Engineer: Which surface does this 81-residue minibinder cover on its target, a CBS domain-containing protein from Bacillota?

The target sequence is: MLVKDLMSTSIICVQPNDTYEQISFIMKCEDIGIVPVCDIQNHLLGVITDRDMLIRREKGKTAETLMTPSPVTVNAGDDIHQAALKFSKYGIRRLPVIDGERLVGMLTFKDMAKKKFLTAEIGHIIYNICNHNN

The starting binder is: MSPEEELEIIARRLSGADLSSSVRAELLRKLEALKRSGDDEEIIAFAKRLLRQHKKAVRRGNRELQAFYHELFRRAADIVD

In silico complex, binder last:
């Protein structure tokens, strides 16, 4: 089973010049704690988390200055177990899915949890989320 | 620019865009409710409808509509401040 078989293709990104207020509003509207930053050709440039928004709030900031560049990602053609390893390793709940440099989807822990054959991987991910050092 | 001026710009953009009649009617209806009440809940509801259409445009590869809905979302976000 490939990442593209489970990923959501209904994605939202912000653009590099979107303002702090515009980013905050999209997170609120979508009820999400992480948003990808993409260029006009949908190439993934970075990610912004709700924690980034709290720590880096400064007047005049845009997505380009708020983002973490080179984020953890998976490829659409990767085996789903590769995604499970990254969820576990980084203690995260959402992964941008790329094809080359282009953002093509988002994969969530919830999407993974719906699959019975991933039960051991899900248990390990939960353990790392609950025990991740802050 | 005042919130009323922003709402008028959004209305003109929706009316002039190449949208299906059902999508245009839905968005203009939400926008009219927002004009009447002016509260943040209506701005959020309108923005959510814009984001729904934006996501559809992304899935369908329609970059023109993708940019159109993103710009309208920016205007809605700026009203909330």
């Amino acid at each position: 089973m490939l990442v593209k078989d489970l990923m959501s293709t209904s994605i939202i990104c912000v653009q590099p010049n979107d303002t702090y207020e515009q980013i905050s509003f999209i997170m609120k509207c979508e009820d999400i704690g992480i948003v990808p930053v993409c260029d006009i050709q949908n190439h993934l440039l970075g990610v912004i988390t709700d924690r980034d928004m709290l720590i880096r709030r400064e007047k005049g900031k845009t997505a380009e200055t708020l983002m973490t560049p080179s984020p953890v990602t998976v490829n659409a053609g990767d085996d789903i177990h590769q995604a499970a390893l990254k969820f576990s390793k980084y203690g995260i709940r959402r992964l941008p899915v790329i094809d080359g440099e282009r953002l093509v989807g988002m994969l969530t822990f919830k999407d993974m949890a719906k699959k019975k054959f991933l039960t051991a991987e899900i248990g390990h991910i939960i353990y790392n989320i609950c025990n991740h050092n802050n | 620019m005042s919130p009323e001026e922003e709402l008028e710009i959004i209305a003109r953009r929706l009316s002039g865009a190449d949208l299906s009649s059902s999508v245009r009617a839905e968005l203009l209806r939400k926008l009219e409710a927002l004009k009447r009440s002016g509260d943040d809940e209506e701005i959020i509801a309108f923005a959510k409808r814009l984001l729904r259409q934006h996501k559809k445009a992304v899935r369908r590869g329609n970059r023109e509509l993708q940019a159109f809905y993103h710009e309208l979302f920016r205007r809605a976000a700026d009203i909330v401040d």

Analyst: Binder helices 3 and 4 cover a hydrophobic patch formed by target I12, in a loop, and F25 and I26, on a helix. Around it lie polar target residues, including T9, Q15, Q22, N42 and the acidic D18 and E30. All structures and binding outcomes here are computed rather than measured.

Engineer: The first trial makes H54E and R59Q in helix 3. How does it fare?

Analyst: It ranks better and becomes the parent sequence, on which further substitutions are made and judged. E54 lies against target I12, as histidine does, while Q59 keeps the contact with target T9 and adds S10. Binder K55 also gains contact with target I11, and H70 with target D18. A closer fit along the loop may help, but neither substitution can be credited alone.

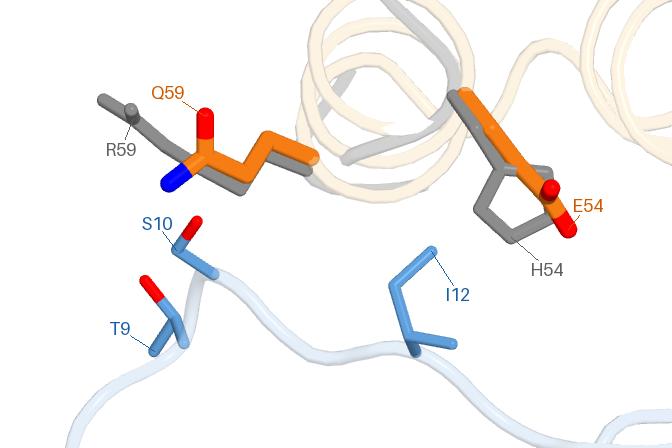
H54E and R59Q beside target T9, S10 and I12, with old side chains gray, new ones orange and target residues blue. Here and below, any dashes link polar atoms that lie close in one sampled model; some don't hold up in repeat predictions, and the text doesn't count them.

Engineer: What does R74L do in helix 4?

Analyst: Predicted affinity is much lower. Arginine forms a salt bridge with target D18, hydrogen-bonds to Q15 and rests against Q22. Leucine touches D18 and Q22 but offers no charge or hydrogen bond, which probably explains the loss.

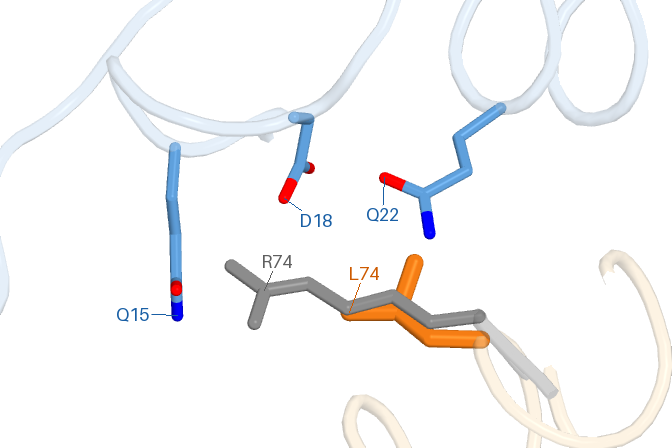
R74L with target Q15, D18 and Q22.

Engineer: And V58L, in helix 3?

Analyst: It ranks far worse. Valine sits against target I11, whereas leucine only grazes I11 and I12, and binder K55 loses target S10. Both side chains are hydrophobic, so shape is the likely difficulty.

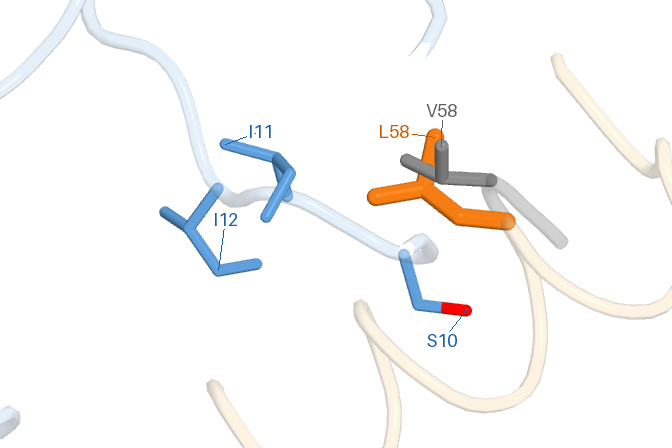
V58L with target S10, I11 and I12.

Engineer: What about E54D?

Analyst: That is expected to be a much weaker binder. Glutamate contacts target I12, but the aspartate variant has no reliable placement on the target. The charge is unchanged, so glutamate's extra methylene may be needed to reach I12.

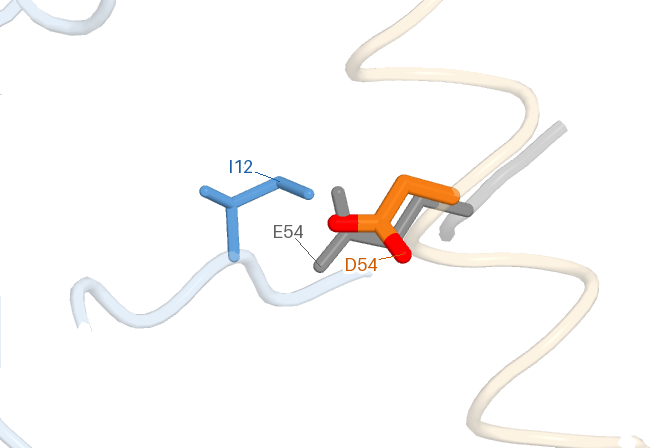
E54D near target I12, overlaid on the parent's pose.

Engineer: How do A47Y and K55L do together in helix 3?

Analyst: They are predicted to weaken binding greatly. In the parent sequence, A47 meets target F25, while K55 runs along target S10, I11 and I12 and forms a salt bridge with E30. The variant's binding position is uncertain. Tyrosine may crowd F25, and leucine cannot pair with E30, but the effects aren't separated.

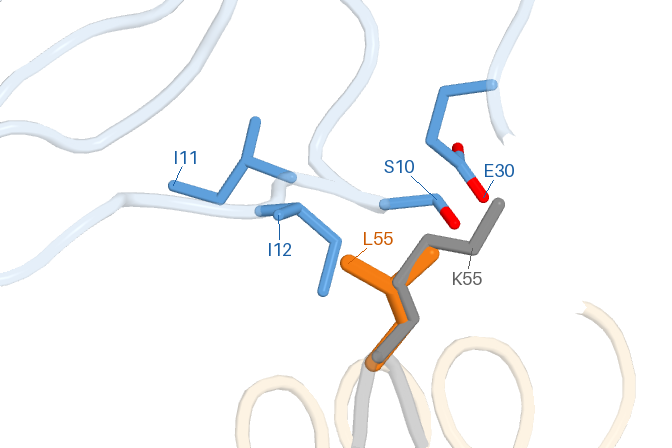
K55L near target S10, I11, I12 and E30, overlaid on the parent's pose.

Engineer: And I44D with K55I, on the same helix?

Analyst: This pair ranks far worse, with no dependable bound arrangement. I44 normally touches target F25 and K28, so aspartate would put a charge beside an aromatic ring. Isoleucine at 55 removes the charge that pairs with target E30. Either change could be responsible.

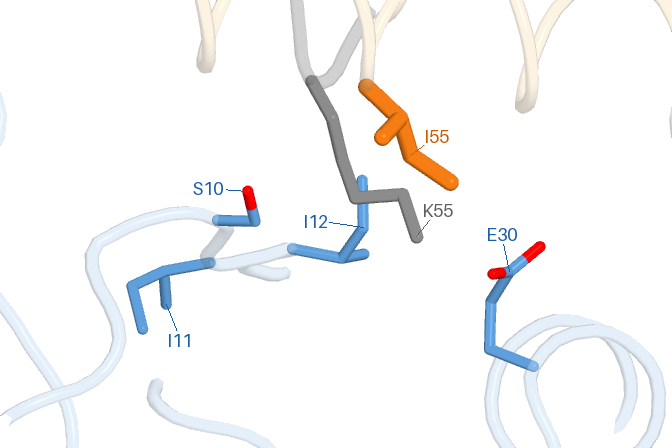
K55I with target S10, I11, I12 and E30.

Engineer: What happens with V58M?

Analyst: Predicted affinity is higher, and M58 joins the parent sequence. Methionine retains valine's contact with target I11 and extends to C13 and N42, while binder R63 picks up target Q41. Its long, flexible, unbranched chain seems to fit where leucine's forked end does not.

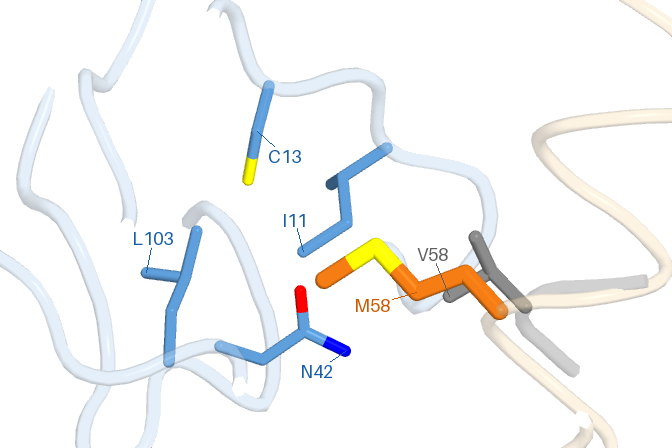
V58M with target I11, C13, N42 and L103.

Engineer: How does E54S with M58N compare?

Analyst: It is expected to bind much more weakly. The parent's E54 contacts target I12, and its M58 spans target I11, C13 and N42. Both replacements are shorter and polar, so they plausibly cover less of this surface, though the variant cannot be placed well enough to tell.

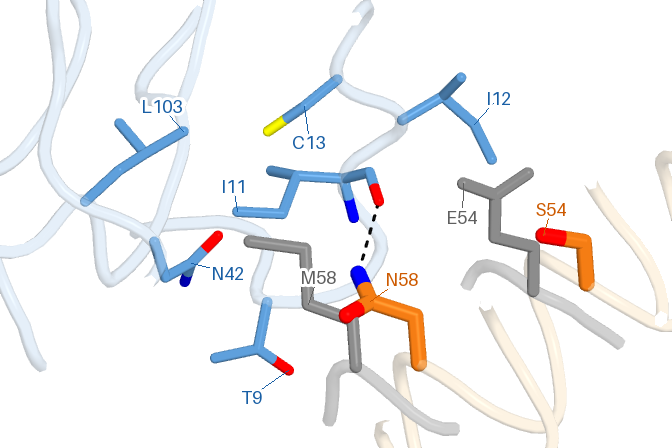
E54S and M58N with target T9, I11, I12, C13, N42 and L103.

Engineer: What about I43M in helix 3 with H70F in helix 4?

Analyst: The design ranks far worse. M43 settles against target F25, which isoleucine hardly reaches. However, H70's contact with target Q15 and hydrogen bond to D18 disappear, and phenylalanine lies on I12 instead. The binder shifts, with its E54 moving from target I12 to S10. Losing a polar anchor may cause this, although H70F is not tested alone.

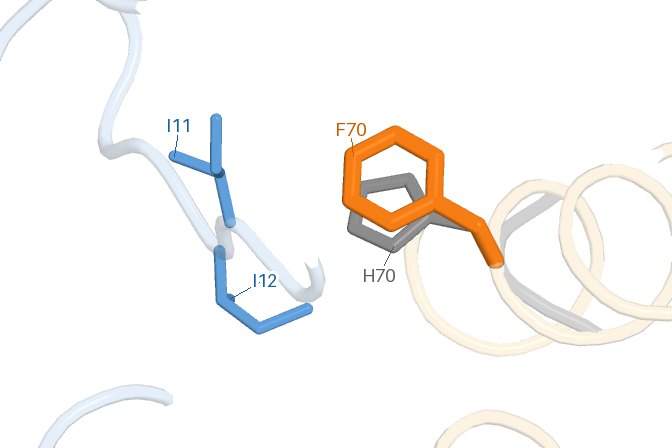
H70F near target I11 and I12, with the old binder overlaid on the new pose.

Engineer: What does L51I do in helix 3?

Analyst: Predicted affinity is about the same, so L51 stays. Leucine touches target I12 and E30. Isoleucine adds I26 and C29, and binder R74 gains a hydrogen bond to target Q15. Either hydrophobic shape appears acceptable, and the added contacts bring no clear benefit.

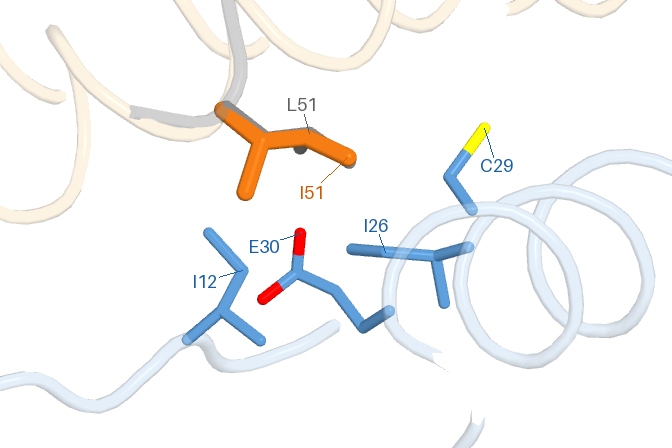
L51I with target I12, I26, C29 and E30.

Engineer: And Q59R together with R74V?

Analyst: These are predicted to weaken binding sharply. Back as arginine, position 59 still touches target T9 but gives up glutamine's hydrogen bonding to it and the contact with S10. V74 keeps target Q22 but loses the salt bridge to D18. That echoes R74L, though both substitutions may contribute.

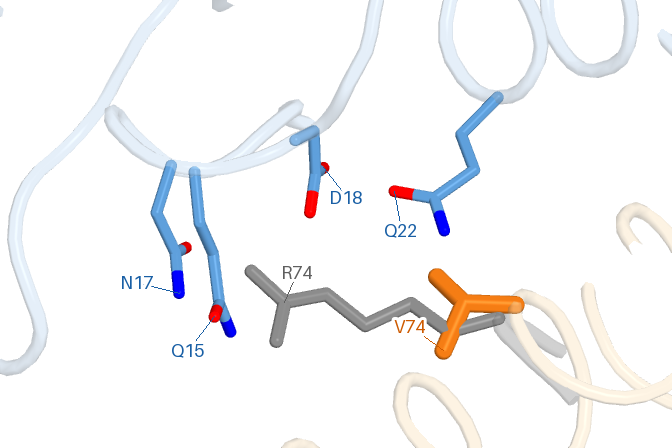
R74V with target Q15, N17, D18 and Q22.

Engineer: How do A67Q and A76L fare in helix 4?

Analyst: They are predicted to strengthen binding, and both enter the parent sequence. Neither alanine has a consistent contact with the target. Q67 now hydrogen-bonds to target Q15, and L76 leans on target F25. Each matches its neighbor's chemistry, amide to amide and hydrocarbon to aromatic ring, but their separate contributions are unknown.

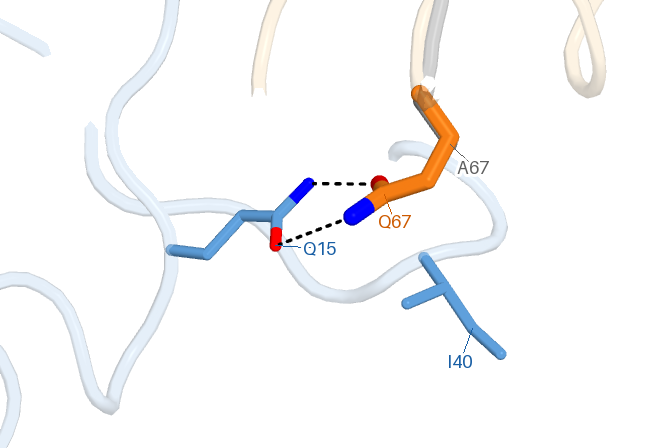
A67Q with target Q15 and I40.

Engineer: What comes of L51E with Q67N?

Analyst: Predicted affinity is far lower, and no convincing bound structure emerges. Replacing L51 would put a negative charge beside the target's hydrophobic I12 and acidic E30. Asparagine may also be too short to keep Q67's hydrogen bond to target Q15.

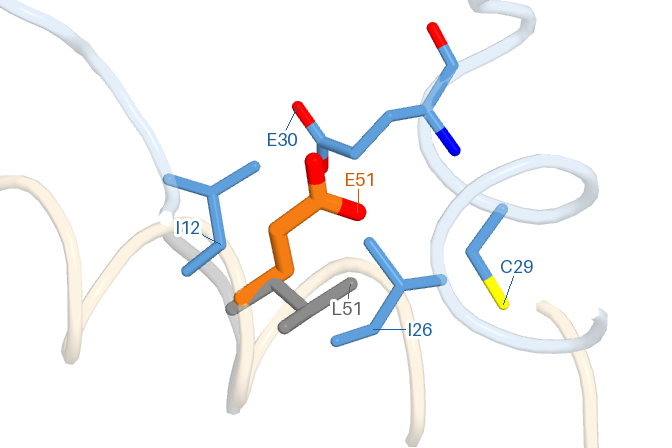
L51E near target I12, I26, C29 and E30, overlaid on the parent's pose.

Engineer: What about R74Y?

Analyst: It ranks far worse. Tyrosine still touches target Q22 and hydrogen-bonds to D18, but the salt bridge is gone, and binder A77 and D78 lose their contacts with target Q22. Taken with leucine and valine, this suggests that the site favors arginine's charge and reach over a neutral side chain, even one that can hydrogen-bond.

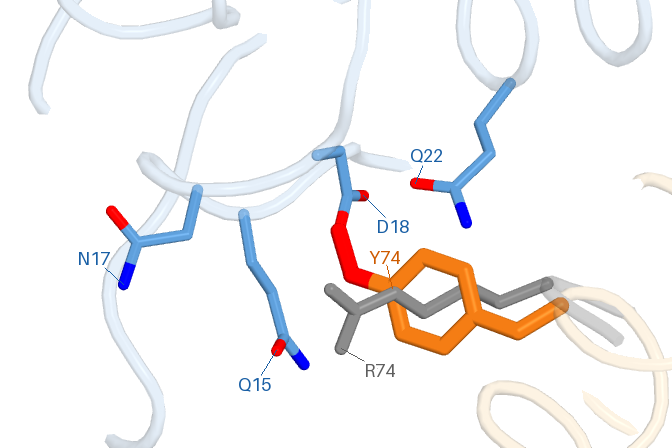
R74Y with target Q15, N17, D18 and Q22.

Engineer: And V80T, in the loop after helix 4?

Analyst: The ranking is essentially unchanged, and the parent sequence keeps V80. Threonine has a similar shape and contacts target F25 just as valine does, so a hydroxyl seems tolerable here.

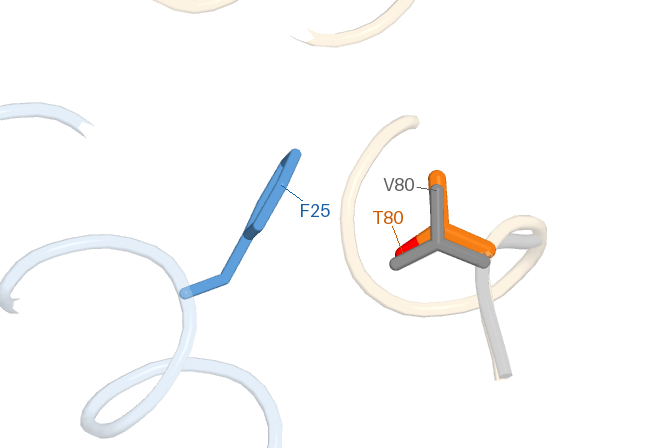
V80T with target F25.

Engineer: How does L51R with K55H turn out?

Analyst: A much weaker binder is expected. R51 keeps leucine's contacts with target I12 and E30 and takes over the salt bridge from K55. H55 hydrogen-bonds to the backbone of target T9 and retains S10 and I11, but loses I12. Binder K48, E54 and M58 also lose target C29, I12 and C13, respectively. Relocating the salt bridge apparently fails to make up for the disturbed packing.

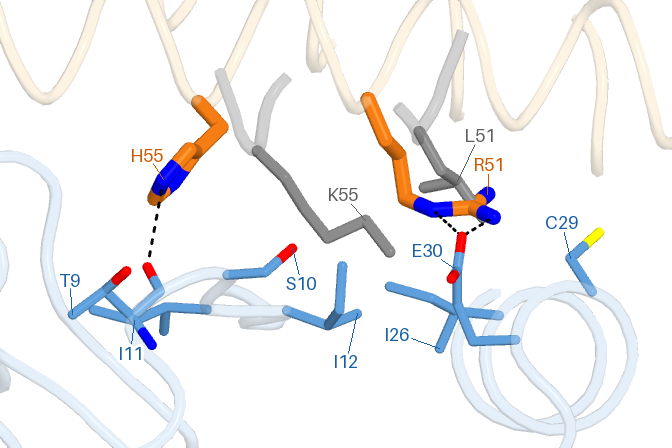
L51R and K55H with target T9, S10, I11, I12 and E30.

Engineer: What do Q59M and H70Y do?

Analyst: They rank far worse, leaving the binder's placement unresolved. In the parent sequence, Q59 hydrogen-bonds to target T9 and H70 to target D18. Methionine lacks glutamine's amide, and tyrosine may be too large for histidine's place beside target Q15. The trial doesn't distinguish these explanations.

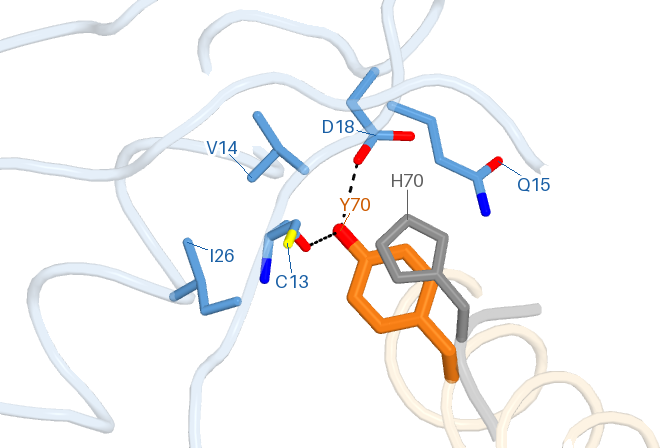
H70Y with target C13, V14, Q15, D18 and I26.

Engineer: Which design ranks best overall?

Analyst: The one carrying H54E, V58M, R59Q, A67Q and A76L, which ranks far better than the start and has a confidently predicted interface.

Its sequence is: MSPEEELEIIARRLSGADLSSSVRAELLRKLEALKRSGDDEEIIAFAKRLLRQEKKAMQRGNRELQQFYHELFRRLADIVD

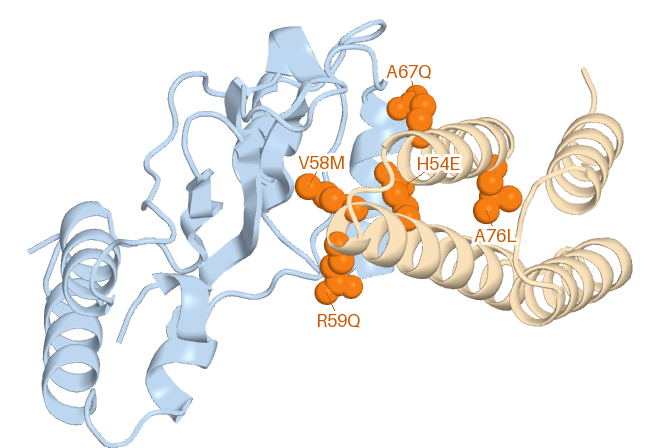
The whole complex, with the target pale blue, the binder pale orange and side chains that differ from the start as orange spheres.

Engineer: So what does this target want from a binder?

Analyst: The predictions favor a hydrophobic center with well-matched polar partners around it. Binder A47, F73, L76, A77 and V80 surround target F25, with threonine also tolerated at 80. Leucine or isoleucine at 51 covers target I12, with glutamate at 54 alongside, and flexible methionine is preferred at 58, against target I11 and C13.

Around that center, the clearest preference is for arginine at 74, opposite target D18. The favored design also pairs binder K55 with target E30 and hydrogen-bonds binder Q59, Q67 and H70 to target T9, Q15 and D18, respectively, though the evidence for those positions comes from paired substitutions.

The predictions argue against neutral replacements at 74, leucine at 58 and a shorter side chain at 54. With less certainty about the individual causes, they also disfavor charge at 44 or 51, bulk at 47, larger rings at 70 and the loss of lysine at 55.